Scientist: How can a nanobody grip a site that mixes greasy side chains, acidic groups and exposed backbone? The target is a DUF3572 domain-containing protein from Alphaproteobacteria.

Target sequence: MLRDRPARMTETEAETLAVRALAFIAGEPEELGQFLALTGIGPESIRAAAGEPAFLVGVLEYMLSNEPLLIAFAAREAIRPTMIAAARHVLDATLPFEG

Starting nanobody: QVQLVESGGALVQPGGSLRLSCAASGFAFKLFYMRWYRQAPGKEREWVAAITSSGSRTTYEDSVKGRFTISRDDARNTVYLQMNSLKPEDTAVYYCAAPKFIGQYRRTSDDDYDHWGQGTQVTVSS

The two are predicted to dock like this:
Amino acid sequence: MLRDRPARMTETEAETLAVRALAFIAGEPEELGQFLALTGIGPESIRAAAGEPAFLVGVLEYMLSNEPLLIAFAAREAIRPTMIAAARHVLDATLPFEG
Amino acid sequence: QVQLVESGGALVQPGGSLRLSCAASGFAFKLFYMRWYRQAPGKEREWVAAITSSGSRTTYEDSVKGRFTISRDDARNTVYLQMNSLKPEDTAVYYCAAPKFIGQYRRTSDDDYDHWGQGTQVTVSS
């Protein structure tokens, strides 16, 4: 019998991965500059925003839409890129949507 | 430079239909929640509908549920509002709005926290 797929990622694991993704982006000036320009977040607001699940979903979406960045981050974390997509889904499911 | 440009507003009879469009540029549109608001003459601007960045969830103000549908086309950087069964009470200038940064999906009454279009006039004449 083939081995089953990995266990489903927890909310805490997904949040941790998203914070690491943000830190990866912020650690490179050119990557951070592009991130700020395309997402609208100010550099002075990043720390507070990192505590917000909705912003963290946005960080993962940004990374998933940027293949070179996604591949580099996944390699650094020694994970498959599909784990980053899984983290996005886990966090997105926790968000209230009030409109 | 962020731009939001609404179009499709017209004069229609009660019971009629219109589709509004909002063309967006200057930001990574697919990552942002999008909303429609409207403002009738002499009234405060009111929220009408919202759609998540993925398009997977939509929500509506009670008076338009079942009549209006918000949708998005990320390839064209455009959000739509399909308005059916229009009533005189729907007469207003319609605006699309985007949060100033990703992940901000809570509504606010302060115009300084969102980007806004110029609006498109919808008139439903009995």

Colleague: It has to cover the nonpolar surface while giving polar groups partners in place of water. Every structure and outcome here reflects a computed view of the interface, and none is measured. Numbering runs sequentially along each chain, without an antibody scheme.

Scientist: Call the best design so far the reference. In the binder's CDR3, Phe101 rests against target Gly40 and Ile41. Does binding rise after F101R?

Colleague: Yes, it is predicted to rise. Arginine keeps both contacts and adds a salt bridge to target Glu52. Its long stem probably replaces the ring's packing while its charged tip reaches the acid. This becomes the reference.

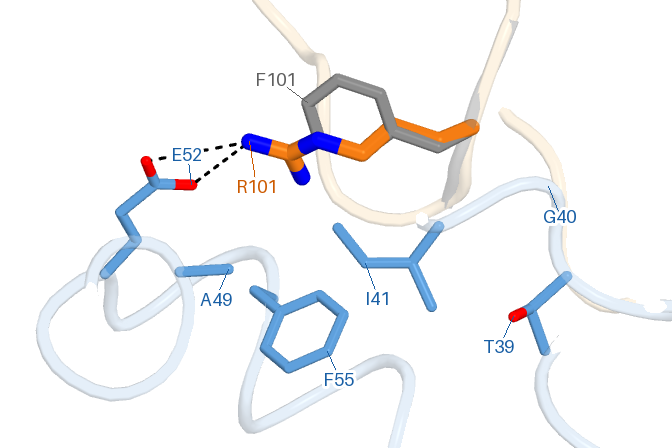
F101R beside target Gly40, Ile41 and Glu52, with the old side chain gray, the new one orange and target residues blue. These views use one predicted model apiece and draw its polar contacts as dashes; some don't hold up in repeat predictions, and the text doesn't count them.

Scientist: In CDR1, Lys30 touches target Ser65, and Tyr33 meets target Phe97. True or false: K30R with Y33I would favor binding.

Colleague: True, as modelled, and both carry forward. Arg30 hydrogen-bonds to Ser65, and Ile33 still meets Phe97. Binder Ser56 and Tyr105 gain hydrogen bonds to target Asp92, and binder Thr59 to the target's Gly99 backbone, though binder Ala28 loses its backbone bond to target Leu38. The added bonds may explain the gain, but neither substitution can take sole credit.

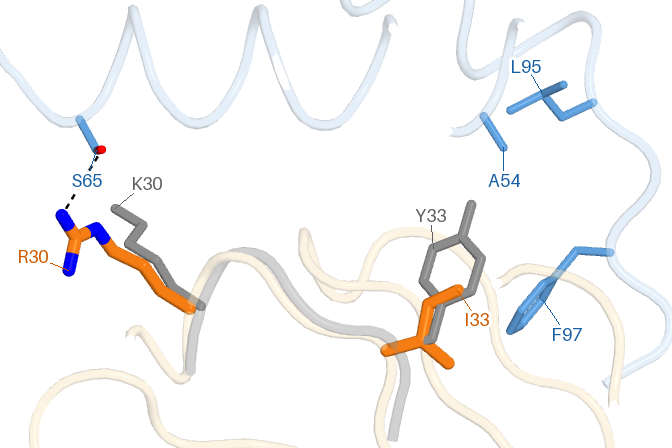
K30R and Y33I with target Ser65 and Phe97.

Scientist: Binder Thr52 touches target Phe97. Binder Arg57 lies against target Leu95 and Phe97, bonds to the Asp92 and Leu95 backbones, and pairs with Asp92's charge. Binder Gly103 grazes target Ala54 and Phe55. Is binding preserved with T52I, R57K and G103L?

Colleague: No, predicted binding is greatly reduced. Ile52 keeps Phe97, and Lys57 keeps the backbone bonds without the salt bridge. Leu103 presses on target Thr39, Phe55 and Gly58, while binder Arg101 loses its own salt bridge. Losing both charge pairs plausibly outweighs the new contacts.

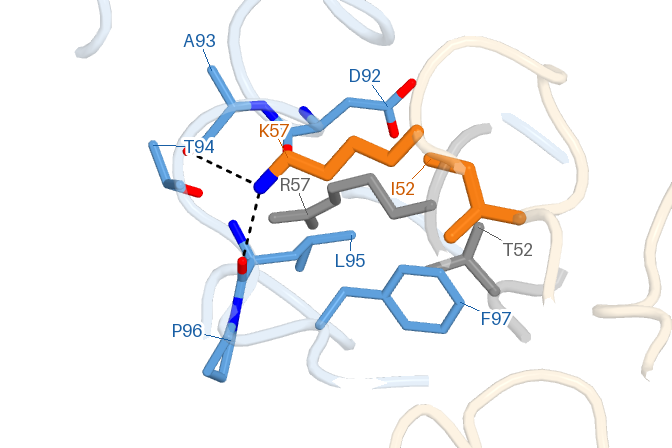
R57K and T52I near target Asp92, Leu95 and Phe97.

Scientist: Binder Phe32 sits on target Thr39, and Arg101 spans target Gly40, Ile41 and Glu52. Would a variant with F32M and R101Y be preferred?

Colleague: No, the reference is expected to bind far better. Met32 only brushes target Leu38, and Tyr101 retains just Gly40. The pair probably suffers from giving up both packing and a salt bridge.

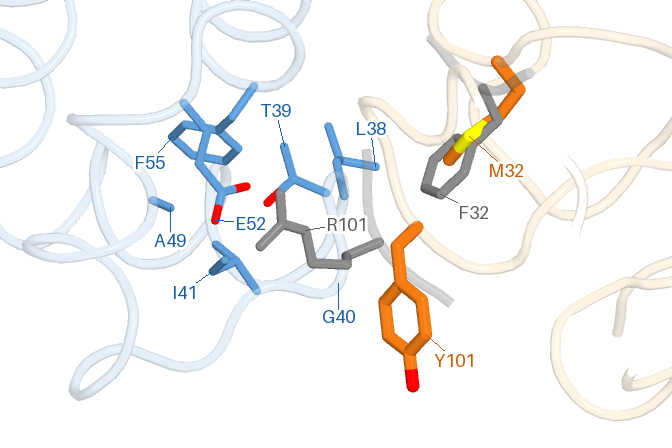
R101Y and F32M near target Leu38, Thr39, Gly40 and Glu52.

Scientist: This trial pairs R101Y with I33A, where the binder's isoleucine touches target Phe97. Does binding rise?

Colleague: No, it falls in the prediction. Ala33 still reaches Phe97, and Tyr101 contacts target Gly40, Ile41 and Phe55. A neutral ring cannot replace the salt bridge to Glu52, a likely cost, though the smaller alanine may contribute.

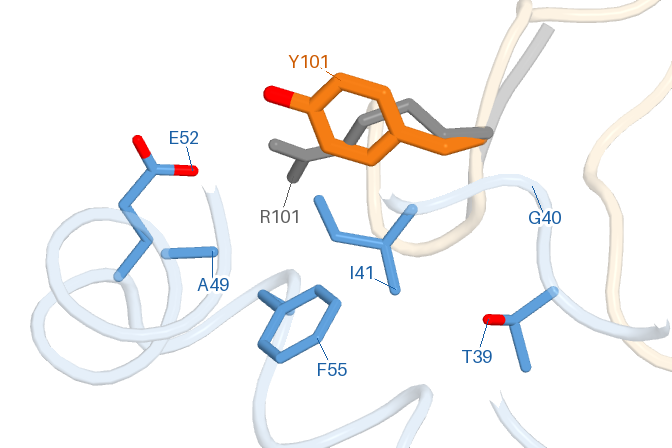
R101Y among target Gly40, Ile41, Glu52 and Phe55.

Scientist: Binder Arg30 bonds to target Ser65, and binder Arg35 to the target's Gly99 backbone. Binder Tyr105 covers target Ala54, Leu95 and Phe97 and bonds to Asp92. True or false: R30Q, R35T and Y105V together would favor binding.

Colleague: False; they are predicted to disfavor it. Gln30 hardly reaches Ser65, Thr35 has no stable contact, and Val105 keeps only Ala54. These shorter side chains seem unable to span the gaps, although their separate costs are unknown.

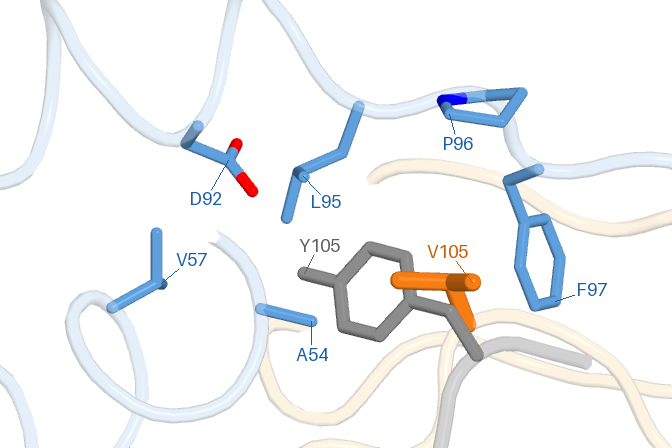
Y105V with target Ala54, Asp92, Leu95 and Phe97.

Scientist: Binder Lys100 only skims target Thr39 and Gly40. Is binding preserved in the K100T variant?

Colleague: Yes, essentially preserved in the model, so the reference stays. Threonine skims the same residues, suggesting that this side chain contributes little.

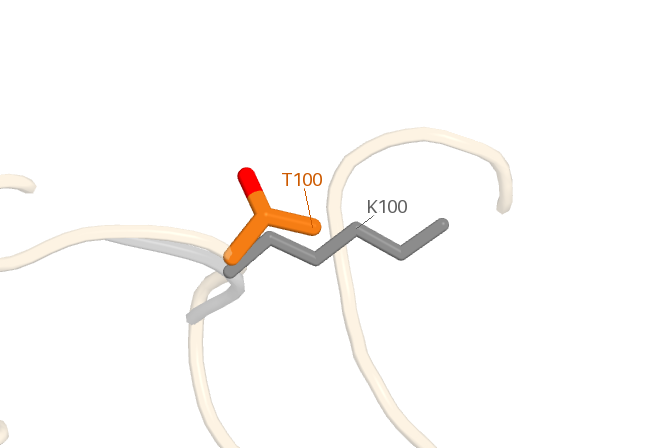
K100T, with no target residue close enough to draw.

Scientist: Binder Leu31 leans on target Glu61 and Tyr62. Would L31N be preferred over the reference?

Colleague: No; neither is predicted to bind better, and leucine stays. Asn31 keeps Tyr62 and hydrogen-bonds to Glu61's backbone, perhaps an even trade of packing for a polar bond.

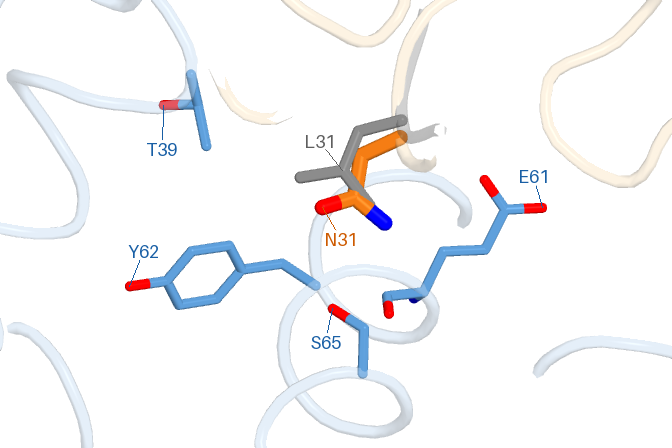
L31N beside target Glu61 and Tyr62.

Scientist: Take that same leucine, along with binder Arg35 and its bond to target Gly99. Does binding rise after L31Y and R35N?

Colleague: No, computed binding falls sharply. Tyr31 lies against target Tyr62 and Ser65, while Asn35 makes no lasting contact. Binder Thr59 and Tyr105 also lose their hydrogen bonds to the target. Both trials that shorten Arg35 fare badly, suggesting that its reach to the target's tail matters, but neither isolates it.

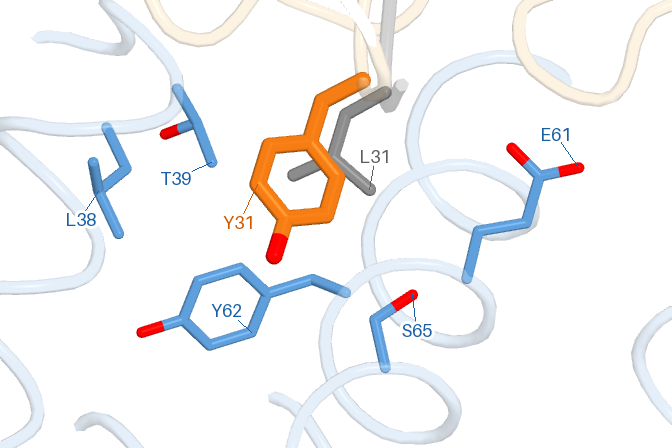
L31Y near target Glu61, Tyr62 and Ser65.

Scientist: Binder Phe32 contacts target Thr39, and Arg57 holds target Asp92, Leu95 and Phe97. True or false: F32Y with R57Y would favor binding.

Colleague: False; the pair is expected to weaken it. Tyr32 adds a bond to Thr39's backbone, but Tyr57 keeps only Phe97, and binder Ser56 and Tyr105 lose their bonds to Asp92. The new bond probably cannot repay the loss of that polar network.

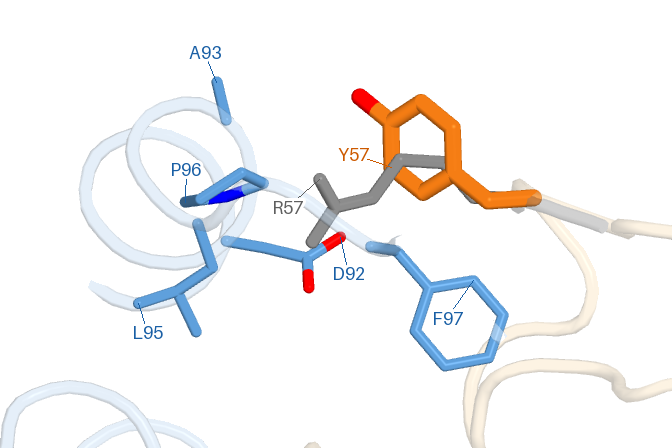
R57Y beside target Asp92, Leu95 and Phe97.

Scientist: Binder Arg30 bonds to target Ser65, and Ile33 meets target Phe97. Is binding preserved with R30S and I33Y?

Colleague: No, it is reduced in the prediction. Ser30 has no consistent partner, while Tyr33 still touches Phe97. Binder Arg57 also loses its bonds to the target backbone, so the cost may be partly indirect.

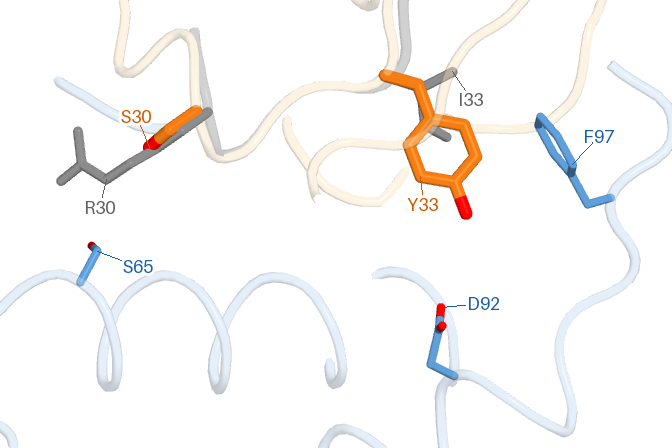
I33Y and R30S with target Ser65, Asp92 and Phe97.

Scientist: In CDR3, Lys100 grazes target Thr39 and Gly40, while Gln104 and Asp114 have no regular target partner. Would a variant with K100T, Q104S and D114Y be preferred?

Colleague: Yes, it is predicted to bind better and becomes the reference. Thr100 still only grazes the target, and neither Ser104 nor Tyr114 engages it steadily. The contacts do not explain this gain.

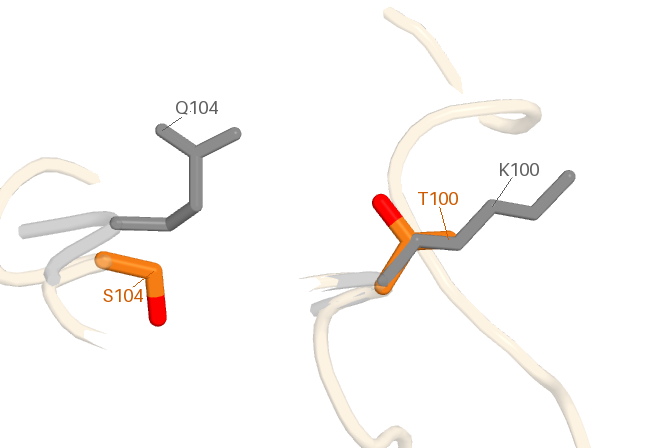
K100T and Q104S, with no target residue near enough to show.

Scientist: Binder Tyr105 lies on target Ala54, Leu95 and Phe97 and hydrogen-bonds to Asp92. Does binding rise after Y105W?

Colleague: No, modelled binding stays flat, and tyrosine remains. Trp105 spreads onto target Pro96 and touches Asp92 without the hydrogen bond. Binder Ser54 gains a bond to Asp92, while Arg57 loses its salt bridge. The gains and losses may cancel.

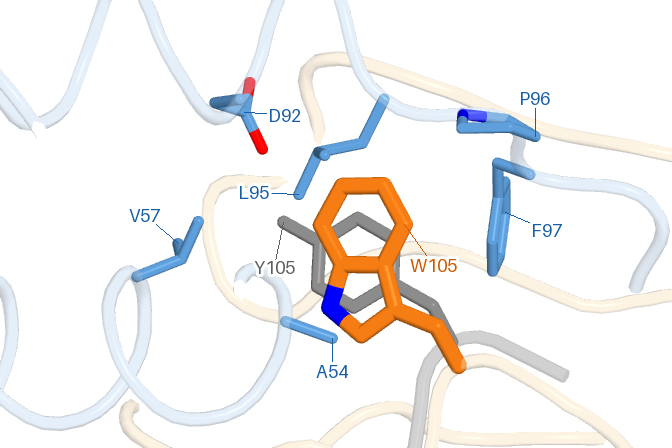
Y105W among target Ala54, Asp92, Pro96 and Phe97.

Scientist: In CDR2, Ser53 hydrogen-bonds to target Glu61. True or false: S53T would favor binding.

Colleague: False; predicted binding is about the same, so serine stays. Threonine keeps the bond and adds packing against Glu61. The hydroxyl they share apparently suffices.

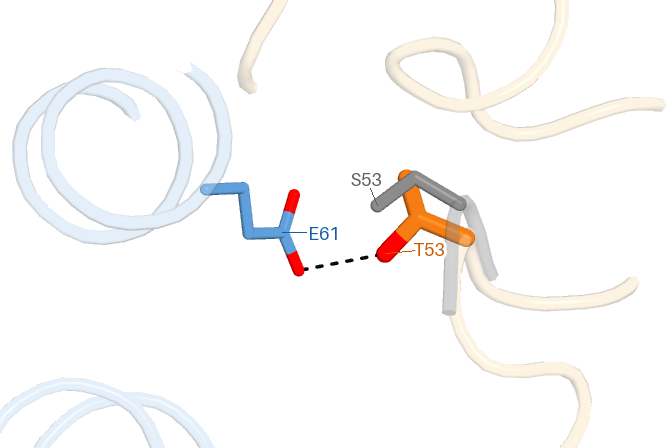
S53T beside target Glu61.

Scientist: Binder Ile33 touches target Phe97, Thr100 skims target Thr39 and Gly40, and Gly103 skims target Ala54 and Phe55. Is binding preserved with I33L, T100D and G103D?

Colleague: No, it is predicted to drop steeply. Leu33 loses Phe97, Asp100 remains peripheral, and Asp103 puts a charge against nonpolar Phe55. Binder Arg30 loses its hydrogen bond and Arg101 its salt bridge. Added acids may suit the surroundings of target Glu52 poorly, though I33L could share the blame.

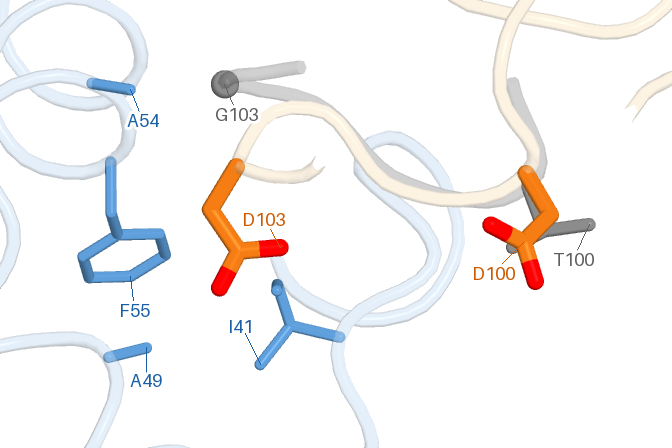
G103D and T100D near target Ile41, Ala54 and Phe55.

Scientist: Binder Ile33 again starts on target Phe97, and Arg101 on target Gly40, Ile41 and Glu52. Would I33Y with R101P be preferred?

Colleague: No, the reference is expected to bind much better. The variant cannot be placed reliably, so its contacts are unknown. Earlier designs accommodate Tyr33, which casts suspicion on proline, since it removes the charge and constrains the loop's backbone.

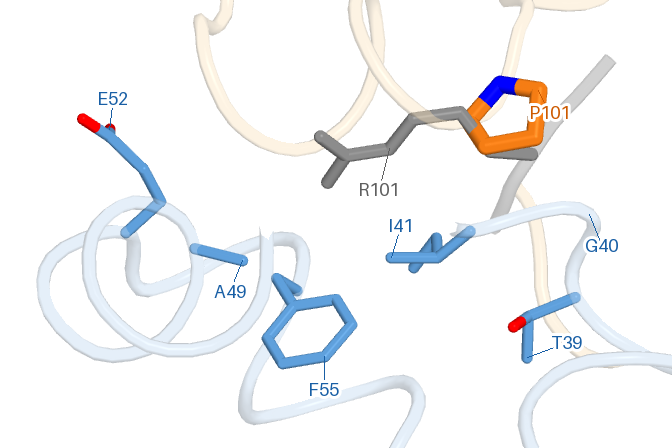
R101P with target Gly40, Ile41 and Glu52.

Scientist: Binder Thr100 lightly brushes target Thr39 and Gly40. Does binding rise after T100K?

Colleague: No, it stays level in the prediction, and threonine is kept. Lysine makes the same faint contacts. Since the swap is neutral in both directions, the earlier gain probably involves Q104S, D114Y or both.

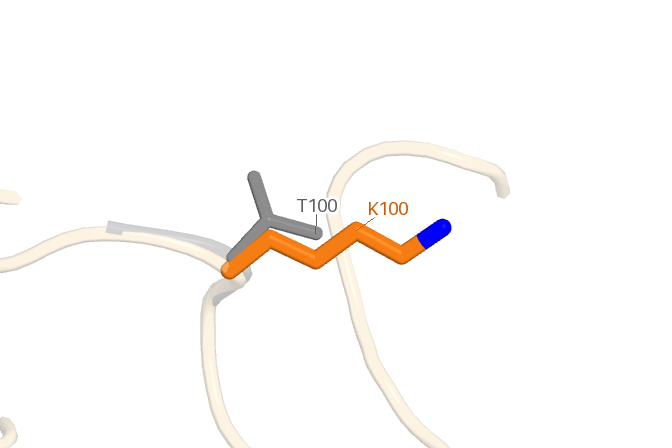
T100K, with no target residue within drawing range.

Scientist: Which design is best overall?

Colleague: The one carrying K30R, Y33I, K100T, F101R, Q104S and D114Y. It is predicted to bind far better than the start, with a confidently modelled interface.

Its sequence: QVQLVESGGALVQPGGSLRLSCAASGFAFRLFIMRWYRQAPGKEREWVAAITSSGSRTTYEDSVKGRFTISRDDARNTVYLQMNSLKPEDTAVYYCAAPTRIGSYRRTSDDDYYHWGQGTQVTVSS

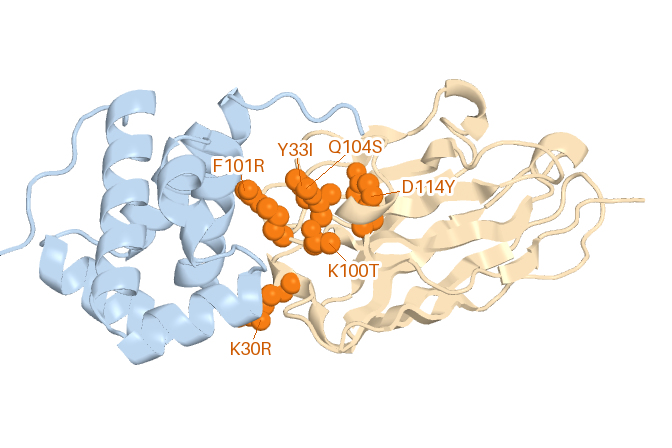
The whole final complex, with the target pale blue, the binder pale orange and side chains that differ from the start as orange spheres.

Scientist: What does this target want from a binder?

Colleague: The predictions favor long, positive side chains that both pack and reach its acids: binder Arg101 for target Glu52, the clearest single gain, and binder Arg57 for target Asp92. They also favor hydrogen-bond donors, with binder Arg30 at target Ser65, a hydroxyl at binder position 53 for target Glu61, and binder Arg35, Thr59 and Arg107 at the target's Gly99 backbone.

Nonpolar packing completes the modelled grip. Binder Ile33 and an aromatic ring at 105 meet target Phe97, while binder Phe32 and Ile102 cover target Thr39, with Ile102 also bonding backbone to backbone. Binder position 31 accepts leucine or asparagine, and 100 lysine or threonine.

The predictions disfavor replacing the arginines at 30, 35, 57 and 101, especially with proline at 101, and putting bulk or negative charge at binder Gly103. Those warnings come from combined substitutions, so each one's individual cost remains uncertain.